# Substitutions in a minibinder against Craniofacial development protein 2

The target is Craniofacial development protein 2 from Aquatica leii.

Target sequence: MIQPGKIRDIVQTLEKYKIDIIAIQELRWAEEGEINKSNYTIFWSGGKKQGNNGTGFIVTQKQMKNIIKFEAINDRISKLRIRGQISNTTLICVYAPTEVDTNEKKEDFYEKLIRECEKTP

Starting binder sequence: LRIANINLNAPPPTPAERRRMERAARRLLRDPRRVFEEEARELGRPVAFVIELTDRGAGPLARVLPFRPQ

The predicted pose of the binder on its target:
């Protein structure tokens, strides 16, 4: 299941290095969602089954007012849209398949990744 | 904004691994199949990165944010 010690280490890194947003690969949480804590929020995008892949973001609570939207695409791609001073920014967290994955999984990944990049205004 | 990236089940990439991941991300729109397959094979680990796209009149500017704790 979830490894609380790893989340705690990530949060400590946010605080120590004054990082506003951390993008995460291999989170390995199933489904998708948002968990709001006092000091940070976790967004994630996984598949049906925990223990595989997974992407997401941890955002400090101070920066949550600037988060326009989180989009859970699949367990290899997720997006976070952020309000900016001059222009808005979209982050795309990517965990690519490898050579040993089936051609079907690779093609689905490429098609979705390209589509999500093209949708960004 | 200070943005970082971490893969929870892999060590931080070496400078060489980061350059390879950045190359893959920059070439994404031209030949994604070939670039990812070739780069992943030589890398020995999955390609993982963050693309940053900003809304601008000339279109988004893609940048790669592989792994960078400060």
């Amino acid at each position: 299941m979830i490894q609380p010690g790893k989340i705690r280490d990530i949060v400590q890194t946010l605080e120590k290095y004054k990082i506003d947003i951390i993008a995460i690969q291999e989170l390995r949480w199933a489904e998708e969602g948002e968990i709001n804590k006092s000091n940070y929020t976790i967004f994630w995008s996984g598949g049906k089954k925990q223990g595989n892949n997974g992407t997401g973001f941890i955002v400090t609570q101070k920066q949550m007012k600037n988060i326009i939207k989180f989009e859970a695409i699949n367990d290899r791609i997720s997006k976070l849209r952020i309000r900016g001073q001059i222009s808005n920014t979209t982050l795309i967290c990517v965990y690519a398949p490898t050579e040993v994955d089936t051609n079907e999984k690779k093609e689905d990944f490429y098609e979705k990744l390209i589509r999500e990049c093209e949708k960004t205004p | 904004l200070r943005i970082a990236n971490i893969n929870l089940n892999a060590p931080p990439p070496t400078p060489a691994e980061r350059r390879r991941m950045e190359r893959a991300a920059r070439r994404l729109l031209r030949d994604p199949r070939r670039v990812f397959e070739e780069e992943a094979r030589e890398l020995g680990r999955p390609v993982a990165f963050v693309i940053e796209l900003t809304d601008r009149g000339a279109g988004p500017l893609a940048r790669v944010l592989p792994f960078r704790p400060q």

All structures and outcomes below come from computation, not from experiment.

## Round 1: L1F/P32L

The predicted interface of L1F/P32L is far worse than that of the starting design, the initial running best. Binder Leu1 originally rests against target Asp20, Gln63 and Ile82, while Pro32, in the second helix, grazes target Tyr110 and Ile114. The variant has no reliable bound model, so neither substitution can be singled out.

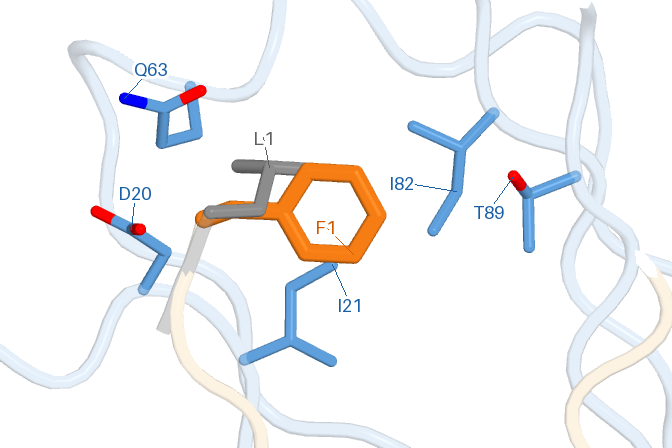
L1F near target Asp20, Gln63 and Ile82, with the old side chain gray, the new one orange and target residues blue. Only one of the repeated predictions is pictured each time, with dashes for its possible hydrogen bonds; only those that persist from model to model count as bonds in the text.

## Round 2: R2E/N5I

Introducing R2E/N5I lowers the binder's predicted affinity. In its first strand, Arg2 hydrogen-bonds to the backbone of target Tyr17, Asp20 and Ile21, and Asn5 to target Ala23 and Gln25. The binder now shifts, with Glu2 pairing with target Gln25 and Ile5 lying against target Ile19. Isoleucine cannot make asparagine's side-chain hydrogen bonds, which may help the strand slip out of register.

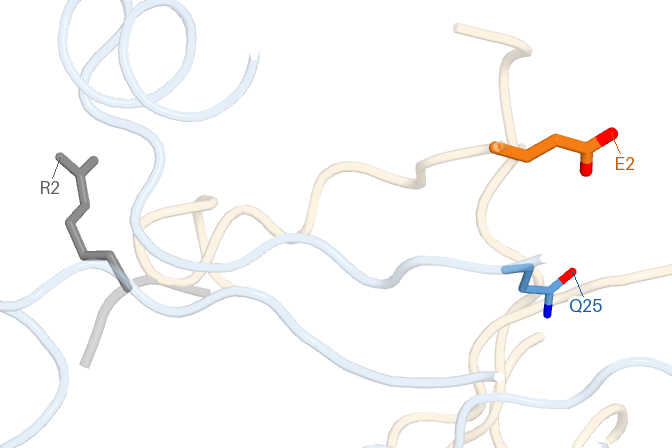
R2E and target Gln25, with the old binder laid onto the new pose.

## Round 3: A4T/L8E/P46Y

In silico, the A4T/L8E/P46Y variant's affinity falls far below the running best. Binder Leu8, just past the first strand, nestles among target Lys6, Ile10, Ile24 and Leu27. Glu8 forms a salt bridge with Lys6 but abandons the hydrophobic residues, probably a poor trade. Thr4 keeps its strand pairing, while Tyr46 loses proline's contacts with target Tyr95 and Thr98.

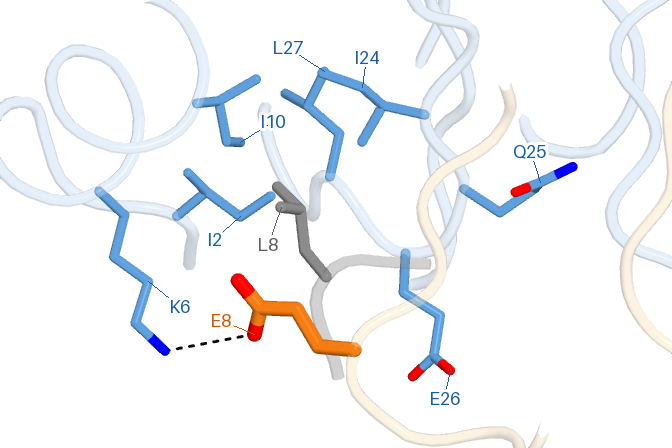
L8E among target Lys6, Ile10, Ile24 and Leu27.

## Round 4: R41T/I51E/E52R

R41T/I51E/E52R is expected to weaken binding greatly. Thr41, in the binder's second helix, loses arginine's salt bridge to target Glu99. In the second strand, Glu51 still pairs with target Ile92, and Arg52 still touches target Thr89 and Leu91. Backbone pairing therefore does not explain the drop, though a charge beside nonpolar Ile92 may contribute.

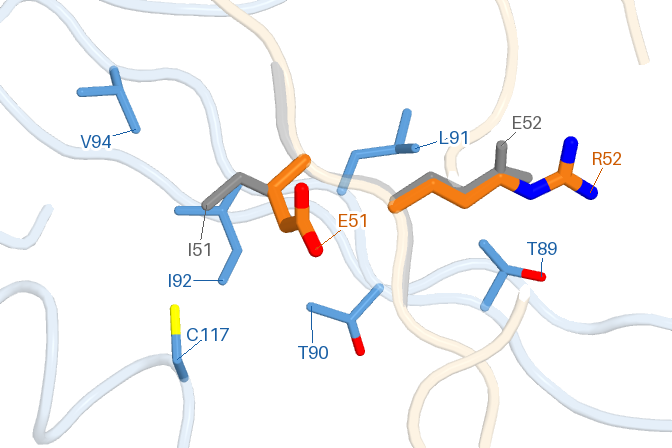
I51E/E52R beside target Thr89, Leu91, Ile92 and Val94.

## Round 5: R41G/A48N/D55W

The R41G/A48N/D55W variant is predicted to bind less strongly than the running best. Two salt bridges disappear directly, from binder Arg41 to target Glu99 and from the loop residue Asp55 to target Arg81. Trp55 also gives up backbone pairing with target Asn88, while Asn48 keeps alanine's contact with target Gln25. Lost charge pairing is a plausible cause.

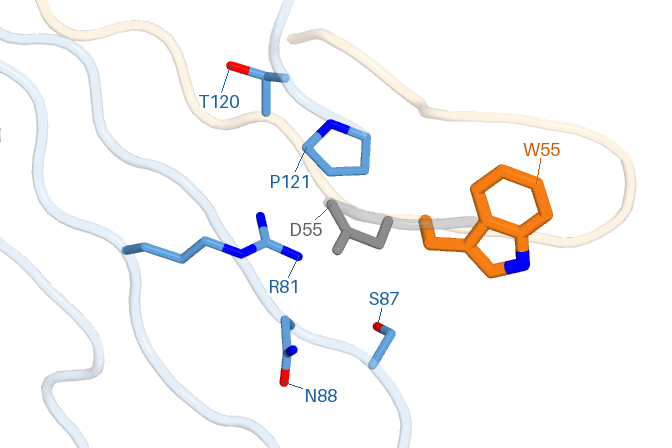
D55W near target Arg81, Ser87, Asn88 and Pro121.

## Round 6: R41W/V50M/P60W

The modelled interface of R41W/V50M/P60W is likely worse than that of the running best. Binder Trp41 trades the salt bridge with target Glu99 for contact with target Ala96. Met50 reaches target Ala23 as well as Leu91, and Trp60 finds no lasting partner. The added hydrophobic bulk apparently fails to compensate.

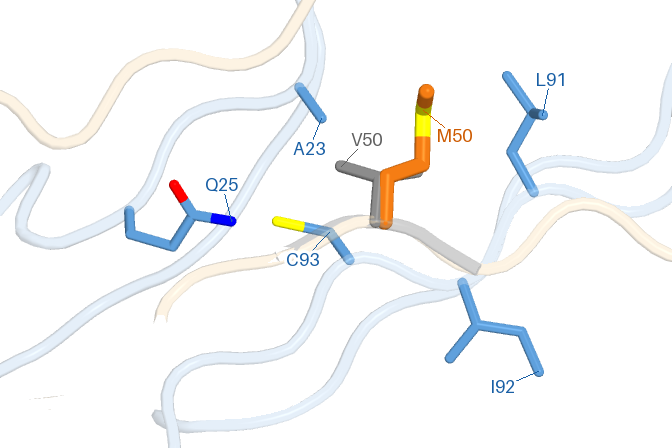
V50M beside target Ala23 and Leu91.

## Round 7: P32L/R33H/L53N

Introducing P32L/R33H/L53N sharply lowers predicted affinity. In the running best, binder Arg33 forms a salt bridge with target Glu107, and Leu53 pairs with target Thr90 and leans on Thr120. The variant cannot be placed on the target with confidence. Round 1 ended likewise and shares P32L, which casts suspicion on losing the proline without isolating it.

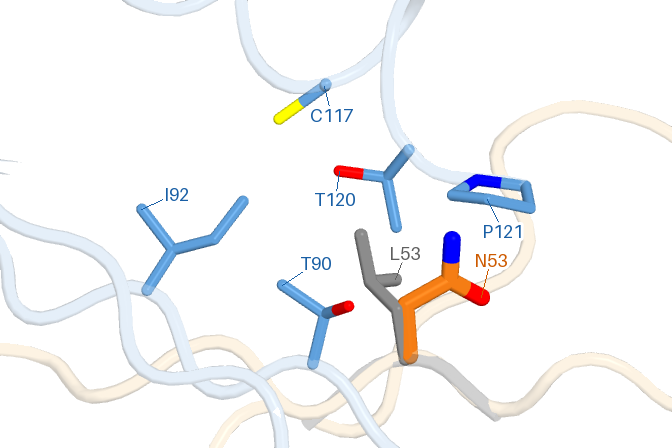
L53N near target Thr90, Ile92 and Thr120.

## Round 8: F36L/F49V

In silico, the F36L/F49V variant's affinity improves, and it becomes the running best. On the binder's second helix, Leu36 keeps phenylalanine's contacts with target Ala96 and Tyr110 and adds Phe109. Val49, of a type that favors strands, preserves the pairing with target Val94. The smaller side chains may let helix and strand settle better, even though binder Glu37 loses its salt bridge to target Lys106.

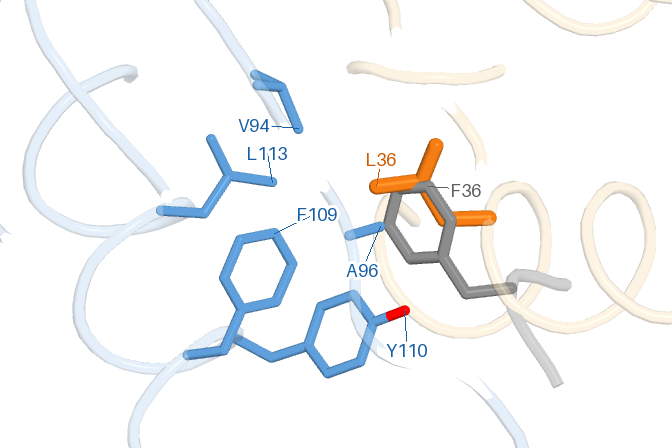
F36L among target Ala96, Phe109 and Tyr110.

## Round 9: L36I/I51K/E52D

L36I/I51K/E52D is expected to weaken binding considerably. Binder Ile36 exchanges target Ala96 for Leu113, and the shorter Asp52 no longer reaches target Thr89. Lys51 retains backbone pairing but loses isoleucine's packing against target Val94. Together with round 4, this suggests that neither charge suits position 51, although other substitutions accompany both.

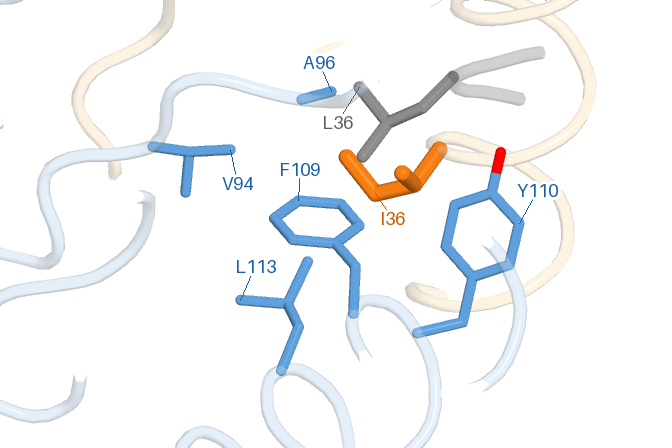
L36I among target Ala96, Phe109, Tyr110 and Leu113.

## Round 10: I51L/R68P

The I51L/R68P variant is predicted to bind about as strongly as the running best and is not carried forward. Binder Leu51 stays paired with target Ile92 but loses contact with Val94. Near the binder's C-terminus, Pro68 touches target Thr13, whereas arginine touched Tyr17. Position 51 seems to tolerate another aliphatic residue.

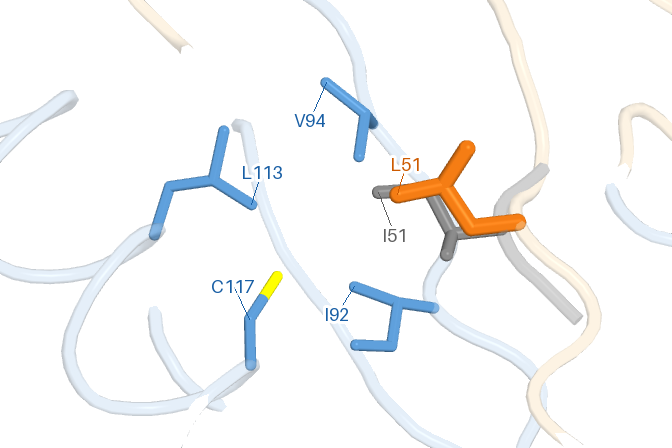
I51L beside target Ile92 and Val94.

## Round 11: V50A/I51T/L53D

The computed interface of V50A/I51T/L53D is likely worse than that of the running best. Binder Ala50 loses valine's packing on target Leu91, and Thr51 touches target Ile92 in place of Val94. Asp53 keeps leucine's contacts with target Thr90 and Thr120. Since backbone pairing survives, the second strand's reduced hydrophobic surface may be responsible.

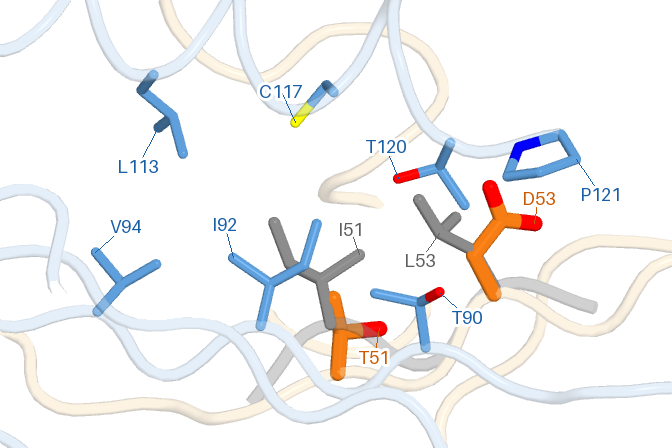
L53D/I51T beside target Thr90, Ile92, Val94 and Thr120.

## Round 12: E39L/L53I/R63V

Introducing E39L/L53I/R63V raises predicted affinity, giving a new running best. Binder Ile53 contacts target Thr90 and Thr120 just as leucine did, and positions 39 and 63 make no persistent target contact before or after. Elsewhere, binder Phe67 settles onto target Leu14 and Tyr17. The gain may be indirect, as isoleucine and valine suit the strands they occupy.

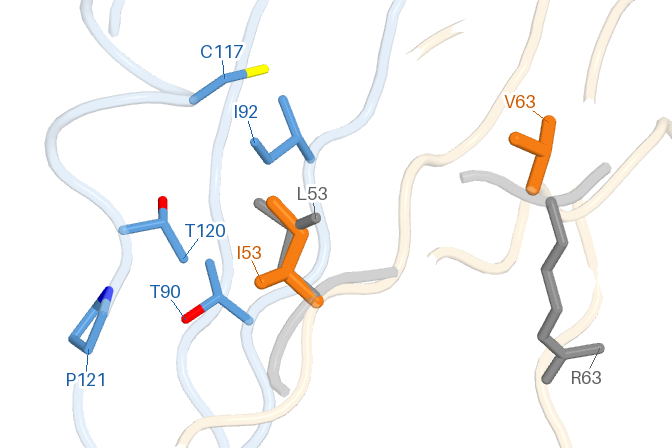
L53I/R63V, with target Thr90, Ile92 and Thr120.

## Round 13: I3V/I51L

In silico, the I3V/I51L variant's affinity exceeds that of the running best, which it replaces. Binder Val3 still touches target Leu91, and Leu51 keeps target Ile92 and Val94. New packing appears elsewhere, joining binder Leu8, Leu36 and Ala48 to target Ile7, Ala96 and Tyr95, respectively. A subtle adjustment of fit is plausible, but neither substitution can be credited alone.

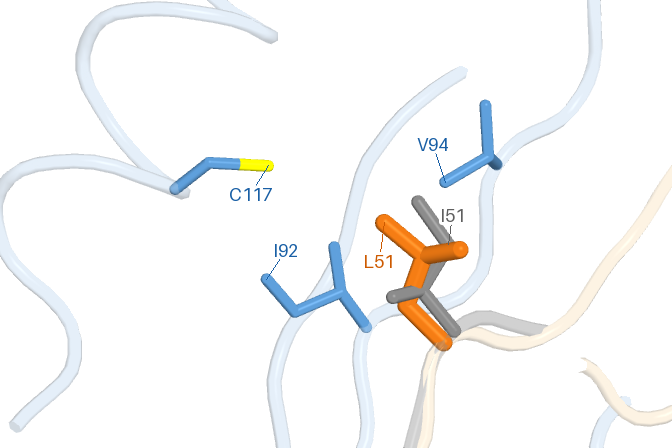
I51L beside target Ile92, Val94 and Cys117.

## Round 14: V35T/R68P

V35T/R68P is expected to weaken binding. Neither binder position holds a steady target contact, with the old residue or the new, so direct contacts do not explain the result. Threonine in the second helix or proline in the tail might disturb the binder's own structure.

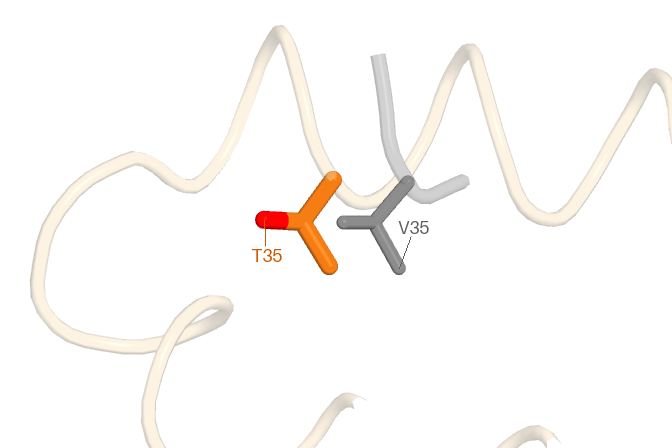
V35T, with no target residue close enough to be drawn.

## Round 15: T54P/R56D/L65R

The T54P/R56D/L65R variant is predicted to bind less strongly than the running best. Pro54, ending the binder's second strand, loses threonine's hydrogen bond to target Thr89, while Asp56 keeps arginine's contact with target Ser87. Position 65, in the third strand, has no stable target partner as leucine or arginine, so any effect there is probably indirect.

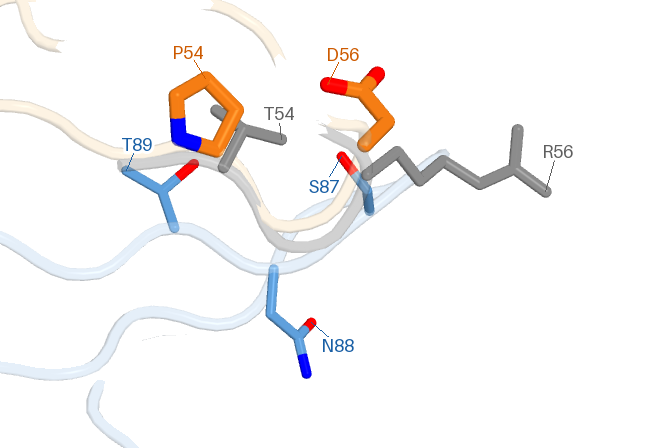
T54P/R56D near target Ser87, Asn88 and Thr89.

## Round 16: I6V/L8K

The predicted interface of I6V/L8K is likely worse than that of the running best. Binder Val6 keeps its strand pairing but touches target Ile10 instead of Leu14. Lys8 retains target Ile7 and Leu27 but loses leucine's packing against Ile2, Ile24 and Glu26. As in round 3, a charged residue appears to fill this largely hydrophobic site poorly.

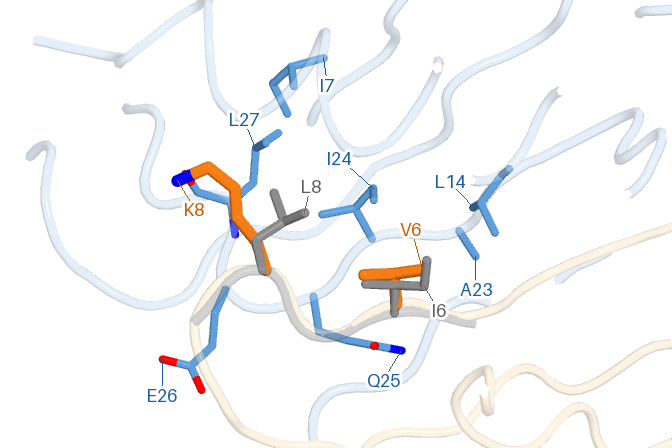
L8K/I6V near target Ile7, Leu14, Ile24 and Leu27.

## Round 17: T54P/R56D

Introducing T54P/R56D leaves predicted affinity about the same, and the running best stands. Binder Pro54 again lacks the hydrogen bond to target Thr89, and Asp56 lets go of target Ser87, so both contacts seem dispensable. Round 15 differs only by L65R, which implicates that substitution in the earlier decline, perhaps through poorer packing within the binder.

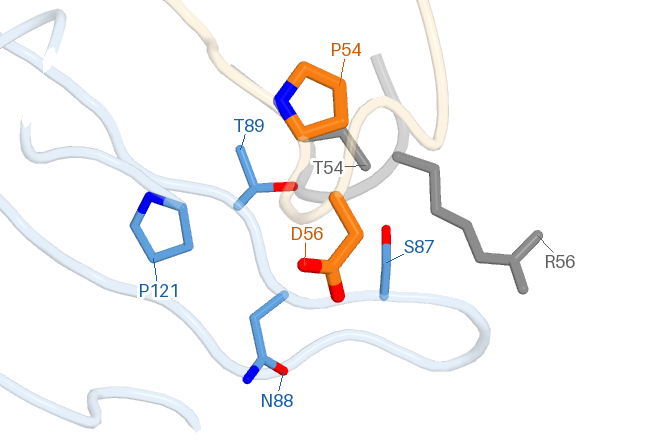
T54P/R56D near target Ser87, Thr89 and Pro121.

## Round 18: A48S/I53F/F67N

In silico, the A48S/I53F/F67N variant's affinity declines relative to the running best. Binder Phe53 adds target Cys117 to isoleucine's contacts. However, Ser48 loses target Tyr95, and Asn67 loses the aromatic ring's packing on target Leu14 and Tyr17. These nonpolar losses may outweigh the added contact.

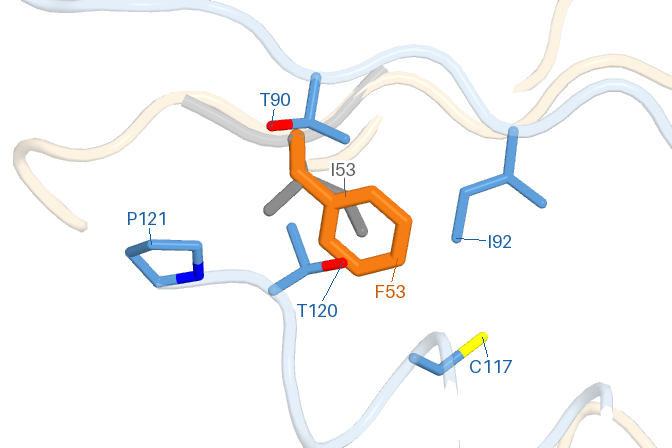
I53F beside target Ile92, Cys117 and Thr120.

## Final design and what the predictions favor

The best design overall is that of round 13, carrying I3V/F36L/E39L/F49V/I51L/L53I/R63V. It is predicted to bind far better than the starting design, with a confidently modelled interface.

Final binder sequence: LRVANINLNAPPPTPAERRRMERAARRLLRDPRRVLEELARELGRPVAVVLEITDRGAGPLAVVLPFRPQ

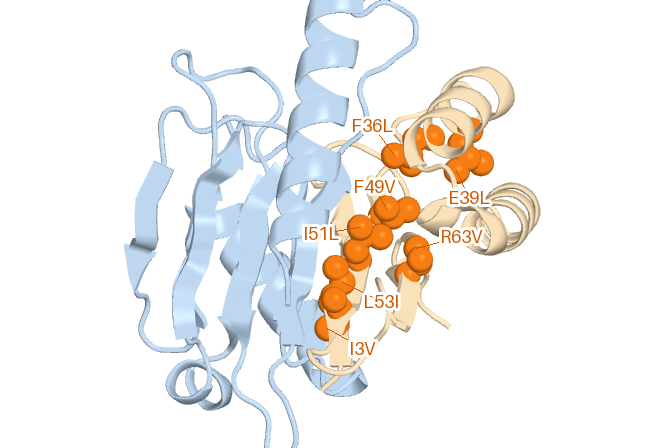
The final complex, with the target pale blue, the binder pale orange and side chains differing from the start as orange spheres.

The predictions favor a binder that pairs with two target strands, through residues 2–8 along target Asp20–Gln25 and residues 47–55 along target Asn88–Ala96. Backbone pairing alone appears insufficient. The favored binder side chains are medium-sized and aliphatic: Val3 and Val50 against target Leu91, Ile6 and Leu8 against the target's N-terminal hydrophobic patch, and Val49, Leu51 and Ile53 along target Val94 and Ile92. Binder Leu36 adds packing on target Ala96 and Tyr110, and Phe67 on target Leu14 and Tyr17.

Polar residues worth keeping in the binder include Arg2 and Asn5 for hydrogen bonds, and Arg33, Arg41 and Asp55 opposite target Glu107, Glu99 and Arg81. Positions 54 and 56 look permissive. The predictions disfavor charges at binder positions 8 and 51, polar residues at 53 and 67, leucine at 32 and arginine at 65, although most of these appear only alongside other substitutions.